# Side-chain substitutions in a nanobody against phosphoglycerate mutase

The surface this nanobody covered, on a phosphoglycerate mutase from Eurotiomycetes, was a patchwork of helices and loops. CDR2 lay against a helical region, the long CDR3 reached a glycine-rich loop and another helix, and framework residues leaned on loops nearby.

Target sequence: MNRKVHLVRHAEGLHNLRDDPTIPDAPLSERGFDLAEDLGRRFIHDNSDSVGAMLVSPLRRAIQTSLAAFPRVLGAAHYPVNSGRGVRTGGVTLLLDPDLQEISSLACNVGSPPRELLEEFPEMGAQIGGLPSRWFEKTGLWSPARAAVAQRKIRILQRLWDVSEELQSSPDGREDIVVVTHEGIILVLVPDAEVPMGAYRTFTLVKAGTEIVLR

Starting nanobody: QVQLVETGGGLVQAGGSLRLSCAASGNTFEIAMMGWYRQAPGKQRELVAAITISGVSVYADSVQGRFTISRDNAKNAVYLQMNSLTPEDTAVYFCNAWVLPRSVIGRQETYWGQGTQVTVSS

This is the structural model for those sequences.
């Protein structure tokens, strides 16, 4: 069984461009949107219709990267009516996962309340409505503390395994998982993995005894 | 499958009010959001207002402060109170529902009603 996971690092955010971490829940820069579109074209060229699931950080720049990069993967319901964007039949559903948010509590890494996300992404209201009410507060499950981050890693890997198991029963045979996240989380999941902004790397999900890893 | 039925459209003088209602039936247990779009003659369909199952709402800039969306989750119904109507509000108003399946292999679906005409005369 080939259990591919594509770890995507969001494209350039305003906080990256301006070297300014005080920008709250920093959005993509204009160049970031262009990089995301280029990422999507390269991804489709190399991976040809293999994606069955997409899990995305609820930070604005990750959602923006996903929508800009993957209109040929995501279902049309993710895009404004009349846009002509998104797959009309059989498109993948974008799932928001707070465990995929960036680690630090710098302002650029603190998420937005549900109303603000709904105002920017009205087509994502179903996903936004499913988020825990305090997901963005950097406390509890999503604290930047080392112990909490270690537990996030365990939860993320288990969720990827569960998603991979479900995809094997998919009637269309699309078994790849795309994860759109941040540099810090990528390094937690795969130590020493270097993924440039607006780029991705492909790993295999492996279960050895009780341990799940990306190799 | 979700079926949506709109009521409450009609003819009203500028400055008047109307209340639109939409009831959902069928497989309604996974409806995560309901809302209203409108389409004026010669224009594209546009979002007017939407509300999530938890009560978070959004409005188009052009209707902010004049329109209020509300929801009765027990009845799977959504309502649009439209006040201070102007001729620019004249359109067919469509109820819309969004379904998000629990399974990762499920696909997000949207459903539309047949539309109800709102006409605002000067």
């Amino acid at each position: 069984m080939n259990r591919k996971v594509h770890l995507v690092r969001h494209a350039e955010g305003l906080h990256n461009l301006r070297d300014d971490p005080t920008i709250p829940d920093a959005p993509l820069s204009e160049r970031g949107f262009d990089l995301a579109e280029d990422l999507g074209r390269r991804f489709i060229h190399d991976n040809s219709d293999s994606v069955g699931a997409m899990l995305v950080s609820p930070l604005r720049r990750a959602i923006q990267t996903s929508l800009a990069a993957f209109p040929r993967v995501l279902g049309a319901a993710h895009y404004p009516v009349n846009s002509g964007r998104g797959v009309r039949t059989g498109g993948v559903t974008l799932l928001l996962d707070p465990d995929l948010q960036e680690i630090s509590s710098l302002a650029c890494n603190v998420g937005s309340p549900p109303r603000e996300l709904l105002e920017e992404f009205p087509e994502m209201g179903a996903q936004i409505g499913g988020l825990p009410s305090r997901w963005f507060e950097k406390t509890g499950l999503w604290s930047p503390a080392r112990a909490a981050v270690a537990q996030r890693k365990i939860r993320i890997l288990q969720r990827l395994w569960d998603v991979s198991e479900e995809l094997q029963s998919s009637p269309d045979g699309r078994e790849d998982i795309v994860v759109v996240t941040h540099e810090g989380i990528i390094l937690v999941l795969v130590p020493d993995a270097e993924v440039p902004m607006g780029a991705y790397r492909t790993f295999t999900l492996v279960k050895a005894g009780t341990e799940i890893v990306l190799r | 499958q979700v079926q949506l039925v709109e009521t409450g459209g009609g003819l009203v003088q500028a400055g008047g009010s109307l209340r639109l209602s939409c009831a959902a039936s069928g497989n309604t247990f996974e409806i995560a959001m309901m809302g209203w779009y409108r389409q004026a003659p010669g224009k594209q369909r546009e979002l007017v207002a939407a509300i999530t199952i938890s009560g978070v709402s959004v409005y188009a800039d052009s209707v902010q402060g004049r329109f209020t969306i509300s929801r009765d989750n027990a009845k799977n119904a959504v309502y649009l109170q439209m006040n201070s109507l102007t001729p620019e509000d004249t359109a067919v108003y469509f109820c819309n529902a969004w379904v998000l399946p629990r399974s990762v292999i499920g696909r997000q679906e949207t459903y539309w009603g047949q539309g109800t005409q709102v006409t605002v005369s000067s």

Nothing was measured in a lab: every structure and every outcome was a computed prediction. Numbering is sequential along each chain, with no antibody scheme applied. Each candidate was compared with the parent, meaning the best design up to that point, and substitutions always refer to the binder.

## Ser103Arg

Ser103 in CDR3 hydrogen-bonded to the target's Glu166. With Ser103Arg swapped in, the nanobody ended up a weaker predicted binder. Arginine formed a salt bridge with Glu166 and a hydrogen bond to the target's Ser169, but the binder moved, and its Leu47 lost the target's Pro122. Accommodating the long side chain may have cost more than the charge pair returned.

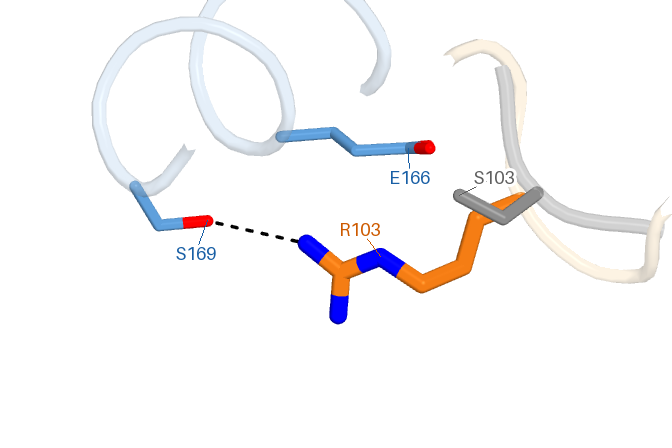
Ser103Arg beside target Glu166 and Ser169, with the old side chain gray, the new one orange and target residues blue. These views use one predicted model apiece and draw its polar contacts as dashes; the text goes by what most predictions agree on, which may be fewer bonds.

## Arg107Trp

Arg107 in CDR3 hydrogen-bonded to the backbone of target Gly90 and Gly91, touched Val92, and formed a salt bridge with Asp172 close to Arg174. The binder with Arg107Trp was expected to bind far less avidly than the parent. No reliable binding arrangement emerged, so I can only infer that a bulky, uncharged ring suited this polar site poorly.

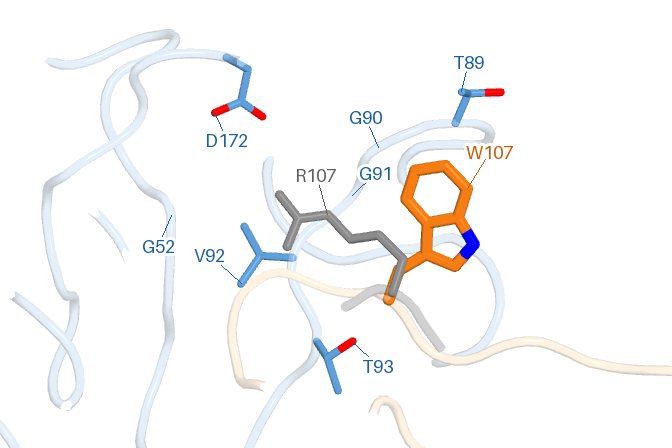
Arg107Trp near target Gly90, Gly91, Val92 and Asp172.

## Arg107Phe

Here a smaller aromatic replaced the same arginine on the target's glycine-rich loop. The way I saw it, Arg107Phe was a predicted loss for binding. Phenylalanine kept only a contact with Gly90, and the binder settled differently, giving up contacts with target Pro122 and Leu167. A rigid nonpolar ring probably could not stand in for a flexible, charged side chain.

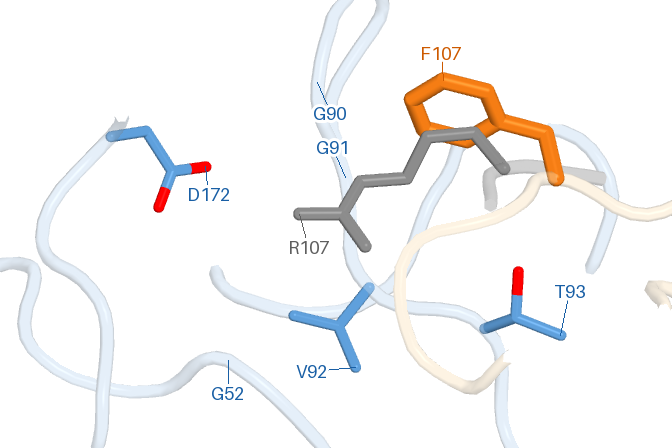
Arg107Phe near target Gly90, Gly91, Val92 and Asp172.

## Trp98Gln

Trp98 in CDR3 only grazed the target's Ala77 and Glu123. For binding to the target, Trp98Gln was computed to be favorable, and it became the parent. Glutamine hydrogen-bonded to the backbone of target Pro122 and Ala126. Its slim amide, which can both donate and accept hydrogen bonds, likely reached main-chain groups that the large indole had left unused.

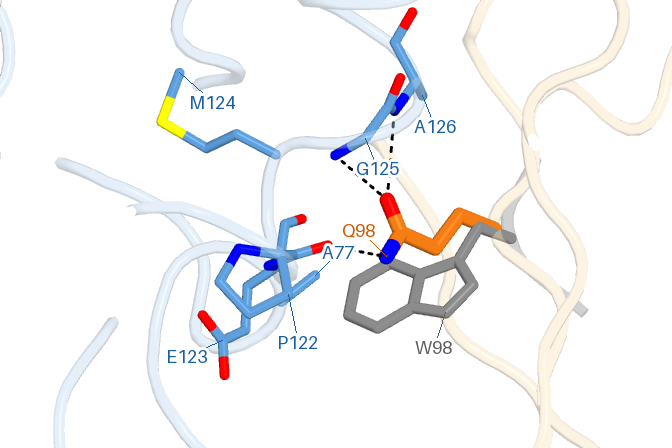
Trp98Gln with target Ala77 and the stretch from Pro122 to Ala126.

## Val58Ala

Val58 in CDR2 rested against the target's helical Leu118 and Glu119. After Val58Ala, the predicted affinity was higher, and the substitution was kept alongside Trp98Gln. Alanine retained both contacts, while the binder's Ala50 reached Leu118 and its Gln98 gained a hydrogen bond to the backbone of target Glu123. Trimming the side chain may have let the helix seat more comfortably.

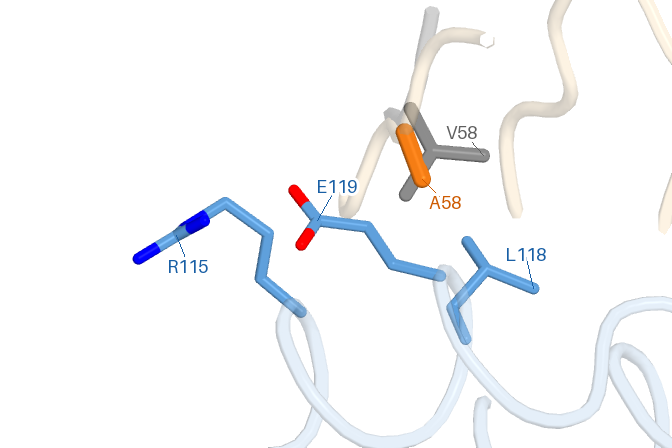
Val58Ala against target Arg115, Leu118 and Glu119.

## Gln98Ile

The parent's Gln98 now hydrogen-bonded to the backbone of target Pro122, Glu123, Gly125 and Ala126. Taken on its own, Gln98Ile appeared to disfavor modelled binding strongly. Isoleucine merely touched Ala126, and the binder's Gln108 also lost its bond to Glu123. A hydrocarbon side chain offers backbone groups no hydrogen bonds, which probably explained the drop.

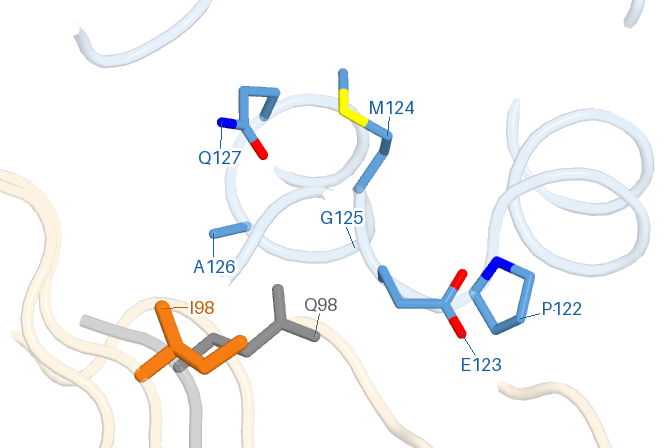
Gln98Ile beside the target stretch from Pro122 to Gln127.

## Gln108Val

Gln108 in CDR3 touched target Ala77 and Thr93 and hydrogen-bonded to Gln127 and the Glu123 backbone, while its own backbone bonded to Thr93. Swapping in Gln108Val left a weaker predicted binder. Valine preserved the Ala77 contact and the main-chain bond to Thr93, but the bonds to Glu123 and Gln127 disappeared. The site apparently used glutamine's reach and polar tip.

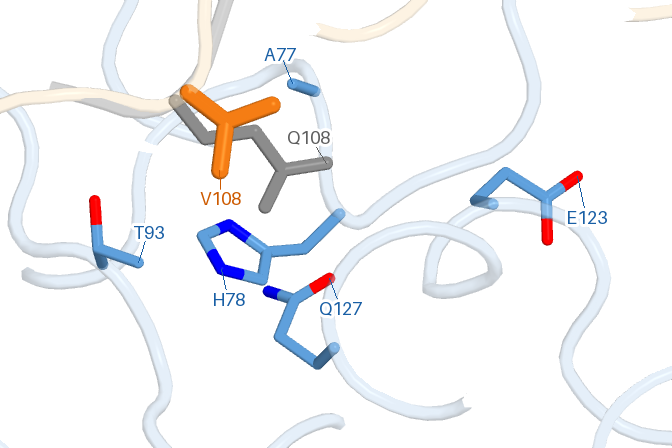
Gln108Val among target Ala77, Thr93, Glu123 and Gln127.

## Ser57Thr

Ser57 in CDR2 made only glancing contact with target Arg115 and Leu118. The Ser57Thr binder was expected to bind about as avidly as the parent, which stayed in place. Threonine's backbone hydrogen-bonded to Arg115, while the binder's Arg107 lost its bonds to the glycine-rich loop. The extra methyl group seemed to find little to do.

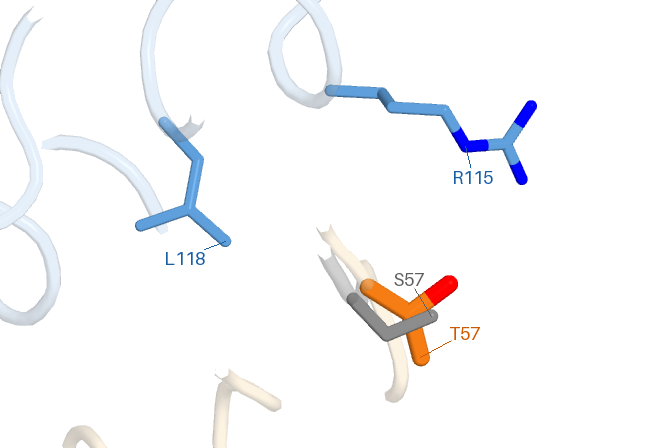
Ser57Thr near target Arg115 and Leu118.

## Ile105Leu

Ile105 in CDR3 lay against target Leu167 and Ser170, at the end of a helix. I read Ile105Leu as essentially a non-event for predicted binding, and it was not kept. Leucine held those contacts and added Glu166. The two isomers presumably covered this patch similarly well despite their different branching.

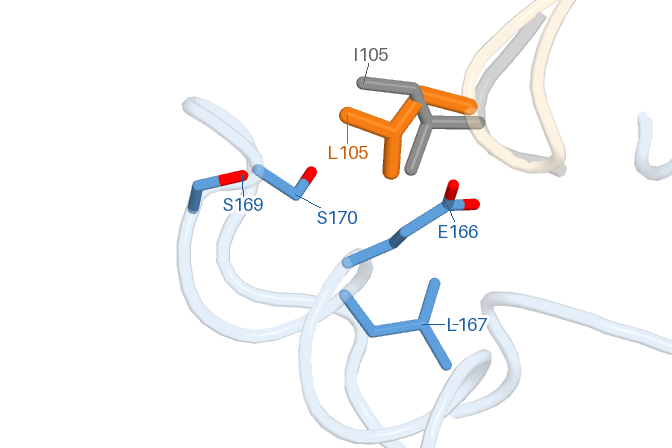
Ile105Leu against target Glu166, Leu167, Ser169 and Ser170.

## Thr110Phe

Thr110 in CDR3 just brushed the target's Ala77. Toward this target, Thr110Phe was computed to be unfavorable. The ring touched both Ala77 and Glu123, with no contacts lost elsewhere, so the contacts did not explain the result. One possibility is that a large nonpolar group was unwelcome beside the acidic Glu123.

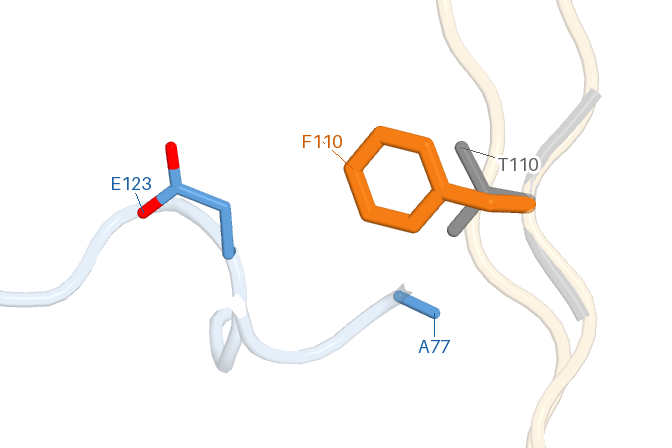
Thr110Phe near target Ala77 and Glu123.

## Ile105Val

This candidate shortened Ile105, the residue lying on target Leu167 and Ser170. After Ile105Val, the predicted affinity was about the same, so isoleucine stayed. Valine still reached both target residues. Together with the leucine result, this suggested a patch that accepted aliphatic side chains without demanding an exact shape.

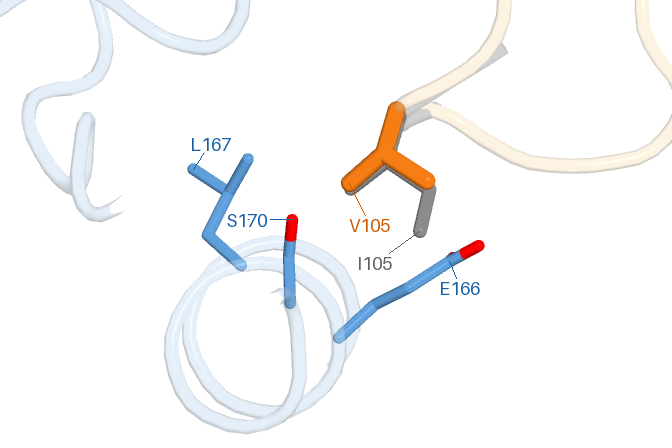
Ile105Val against target Glu166, Leu167 and Ser170.

## Gln98Tyr

Tyrosine replaced the glutamine that bonded to the target backbone between Pro122 and Ala126. On its own, Gln98Tyr appeared to work heavily against modelled binding. The ring touched only Ala77, and the backbone hydrogen bonds were gone. Having a hydroxyl was evidently not enough: the polar group probably had to sit where glutamine's flexible chain could put it.

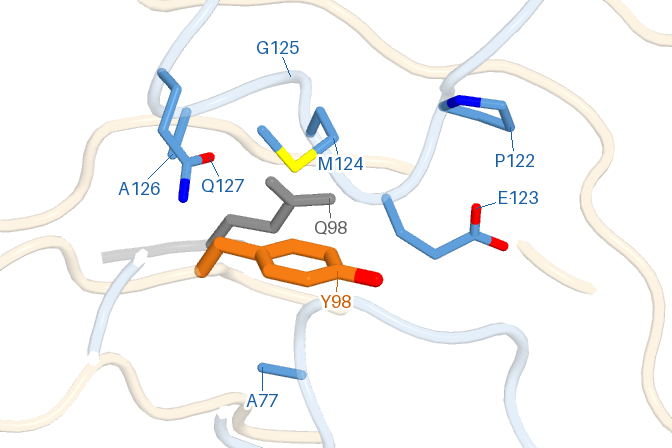
Gln98Tyr with target Ala77 and the stretch from Pro122 to Gln127.

## Ala50Ile

Ala50 in CDR2 touched the target's Leu118. With Ala50Ile swapped in, the nanobody ended up a stronger predicted binder and became the parent. Isoleucine spanned Leu118 and Pro122, the binder's Thr52 also reached Leu118, and framework Gln44 and Arg45 engaged target Asn82. Fuller coverage of the hydrophobic patch likely outweighed Gln98 losing its bonds to Pro122 and Glu123.

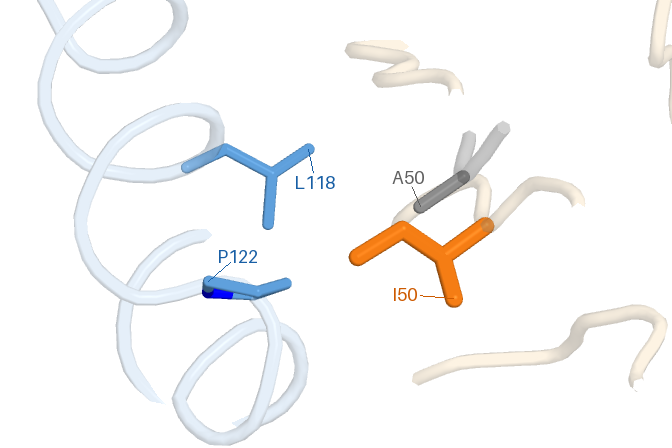
Ala50Ile against target Leu118 and Pro122.

## Arg107Lys

In this parent, Arg107 merely rested on the target's Gly90. The binder with Arg107Lys was expected to bind about as avidly, and arginine was retained. Lysine also touched Gly90, with its charge near the target's like-charged Arg174. Set against the earlier aromatics, this suggested that a flexible, positive side chain mattered more than arginine's particular bonds.

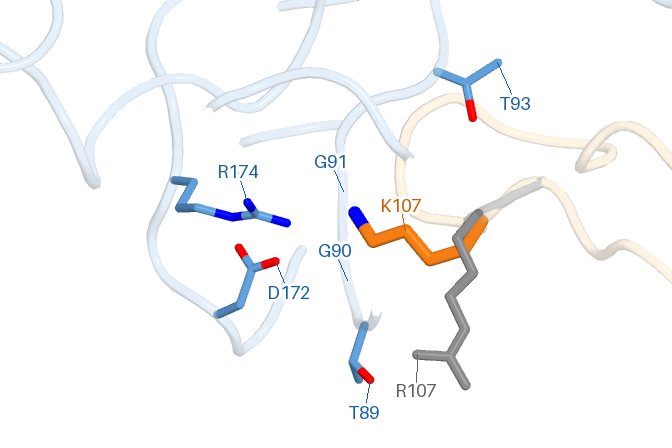
Arg107Lys near target Gly90, Gly91, Asp172 and Arg174.

## Ser57Asp

Ser57 still sat at the fringe of target Arg115 and Leu118. To my eye, Ser57Asp made no real difference to predicted binding, and it was not carried forward. Aspartate gained a salt bridge and a main-chain hydrogen bond with Arg115. Charge pairs at an interface edge compete with water, which may be why this one earned so little.

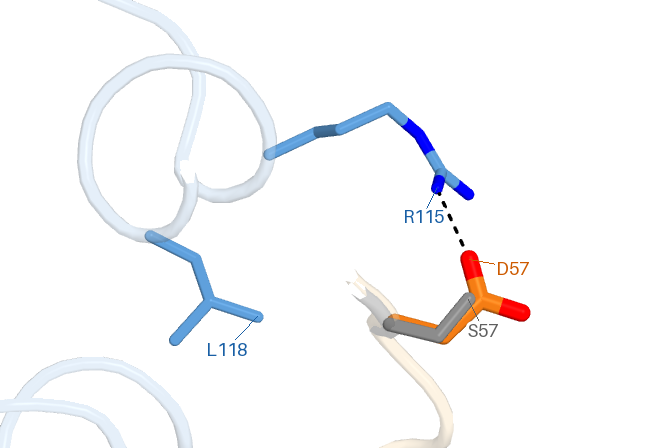
Ser57Asp near target Arg115 and Leu118.

## Thr52Glu

Thr52 in CDR2 nestled against target Leu118, Gly125 and Gly129. For the target interaction, Thr52Glu was computed to be highly unfavorable. Glutamate kept only Gly129, while the binder's Ser54 lost its hydrogen bond to that residue's backbone and Val56 lost Leu118. A long, charged side chain probably fitted badly on a close-fitting surface with no countercharge.

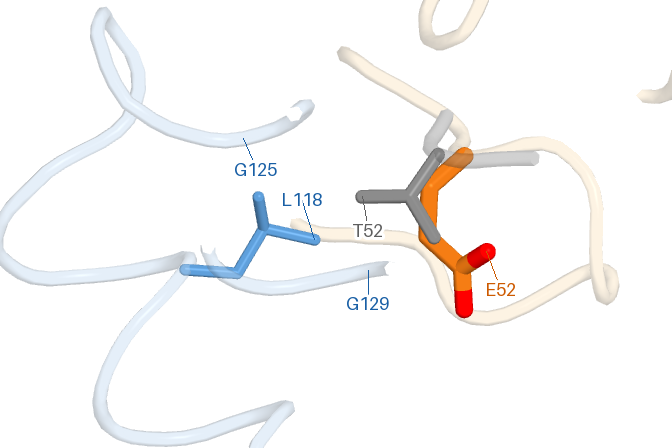
Thr52Glu against target Leu118, Gly125 and Gly129.

## Thr110Ala

Here Thr110, with its faint contact to target Ala77, was cut back. After Thr110Ala, the predicted affinity was roughly unchanged, and the parent stood. Alanine made no lasting contact with the target. Threonine therefore seemed to contribute little, although the phenylalanine result suggested that the position was not free to grow.

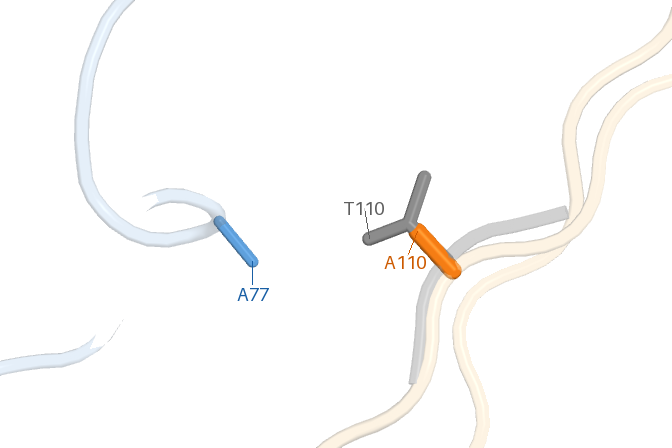
Thr110Ala near target Ala77.

## What this target wants from a binder

The best design was Ala50Ile/Val58Ala/Trp98Gln. It was predicted to bind far better than the starting nanobody, with a confidently modelled interface.

Final nanobody: QVQLVETGGGLVQAGGSLRLSCAASGNTFEIAMMGWYRQAPGKQRELVAIITISGVSAYADSVQGRFTISRDNAKNAVYLQMNSLTPEDTAVYFCNAQVLPRSVIGRQETYWGQGTQVTVSS

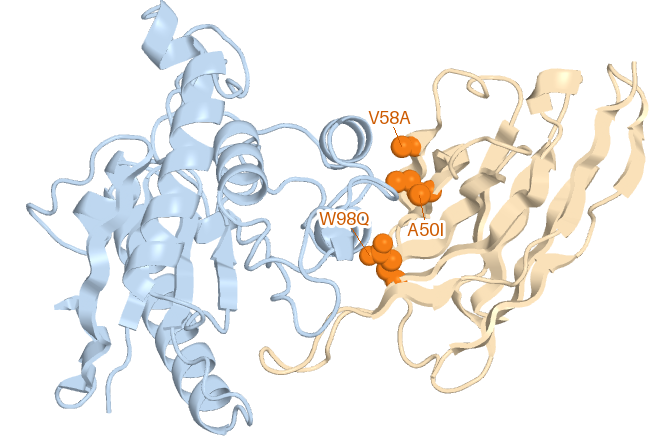
The whole final complex, with the target pale blue, the binder pale orange and the side chains that differ from the start as orange spheres.

The predictions favored a carefully sized cover for the target's Leu118 and Pro122: a larger aliphatic residue at binder position 50, a small one at 58, and compact, uncharged threonine at 52. Along the target backbone from Pro122 to Ala126, they favored glutamine at 98 over tryptophan, isoleucine or tyrosine, although its individual hydrogen bonds varied between models. Glutamine was also preferred to valine at 108, where it reached target Gln127.

Further along the interface, the predictions favored keeping serine at binder position 103 and arginine or lysine at 107, and accepted isoleucine, leucine or valine at 105. Binder Val104, against the target's Val163, Glu166 and Leu167, and the framework contacts with Val81 and Asn82 were also part of the final interface but were never varied. Positions 57 and 110 tolerated small residues without gain.

The things to avoid, by these predictions, were aromatic rings at binder positions 98, 107 and 110, glutamate at 52 and arginine at 103. New salt bridges brought no predicted benefit at either site where they appeared. The computed gains came from matching side-chain size to the target's hydrophobic patch and offering an amide to its exposed backbone.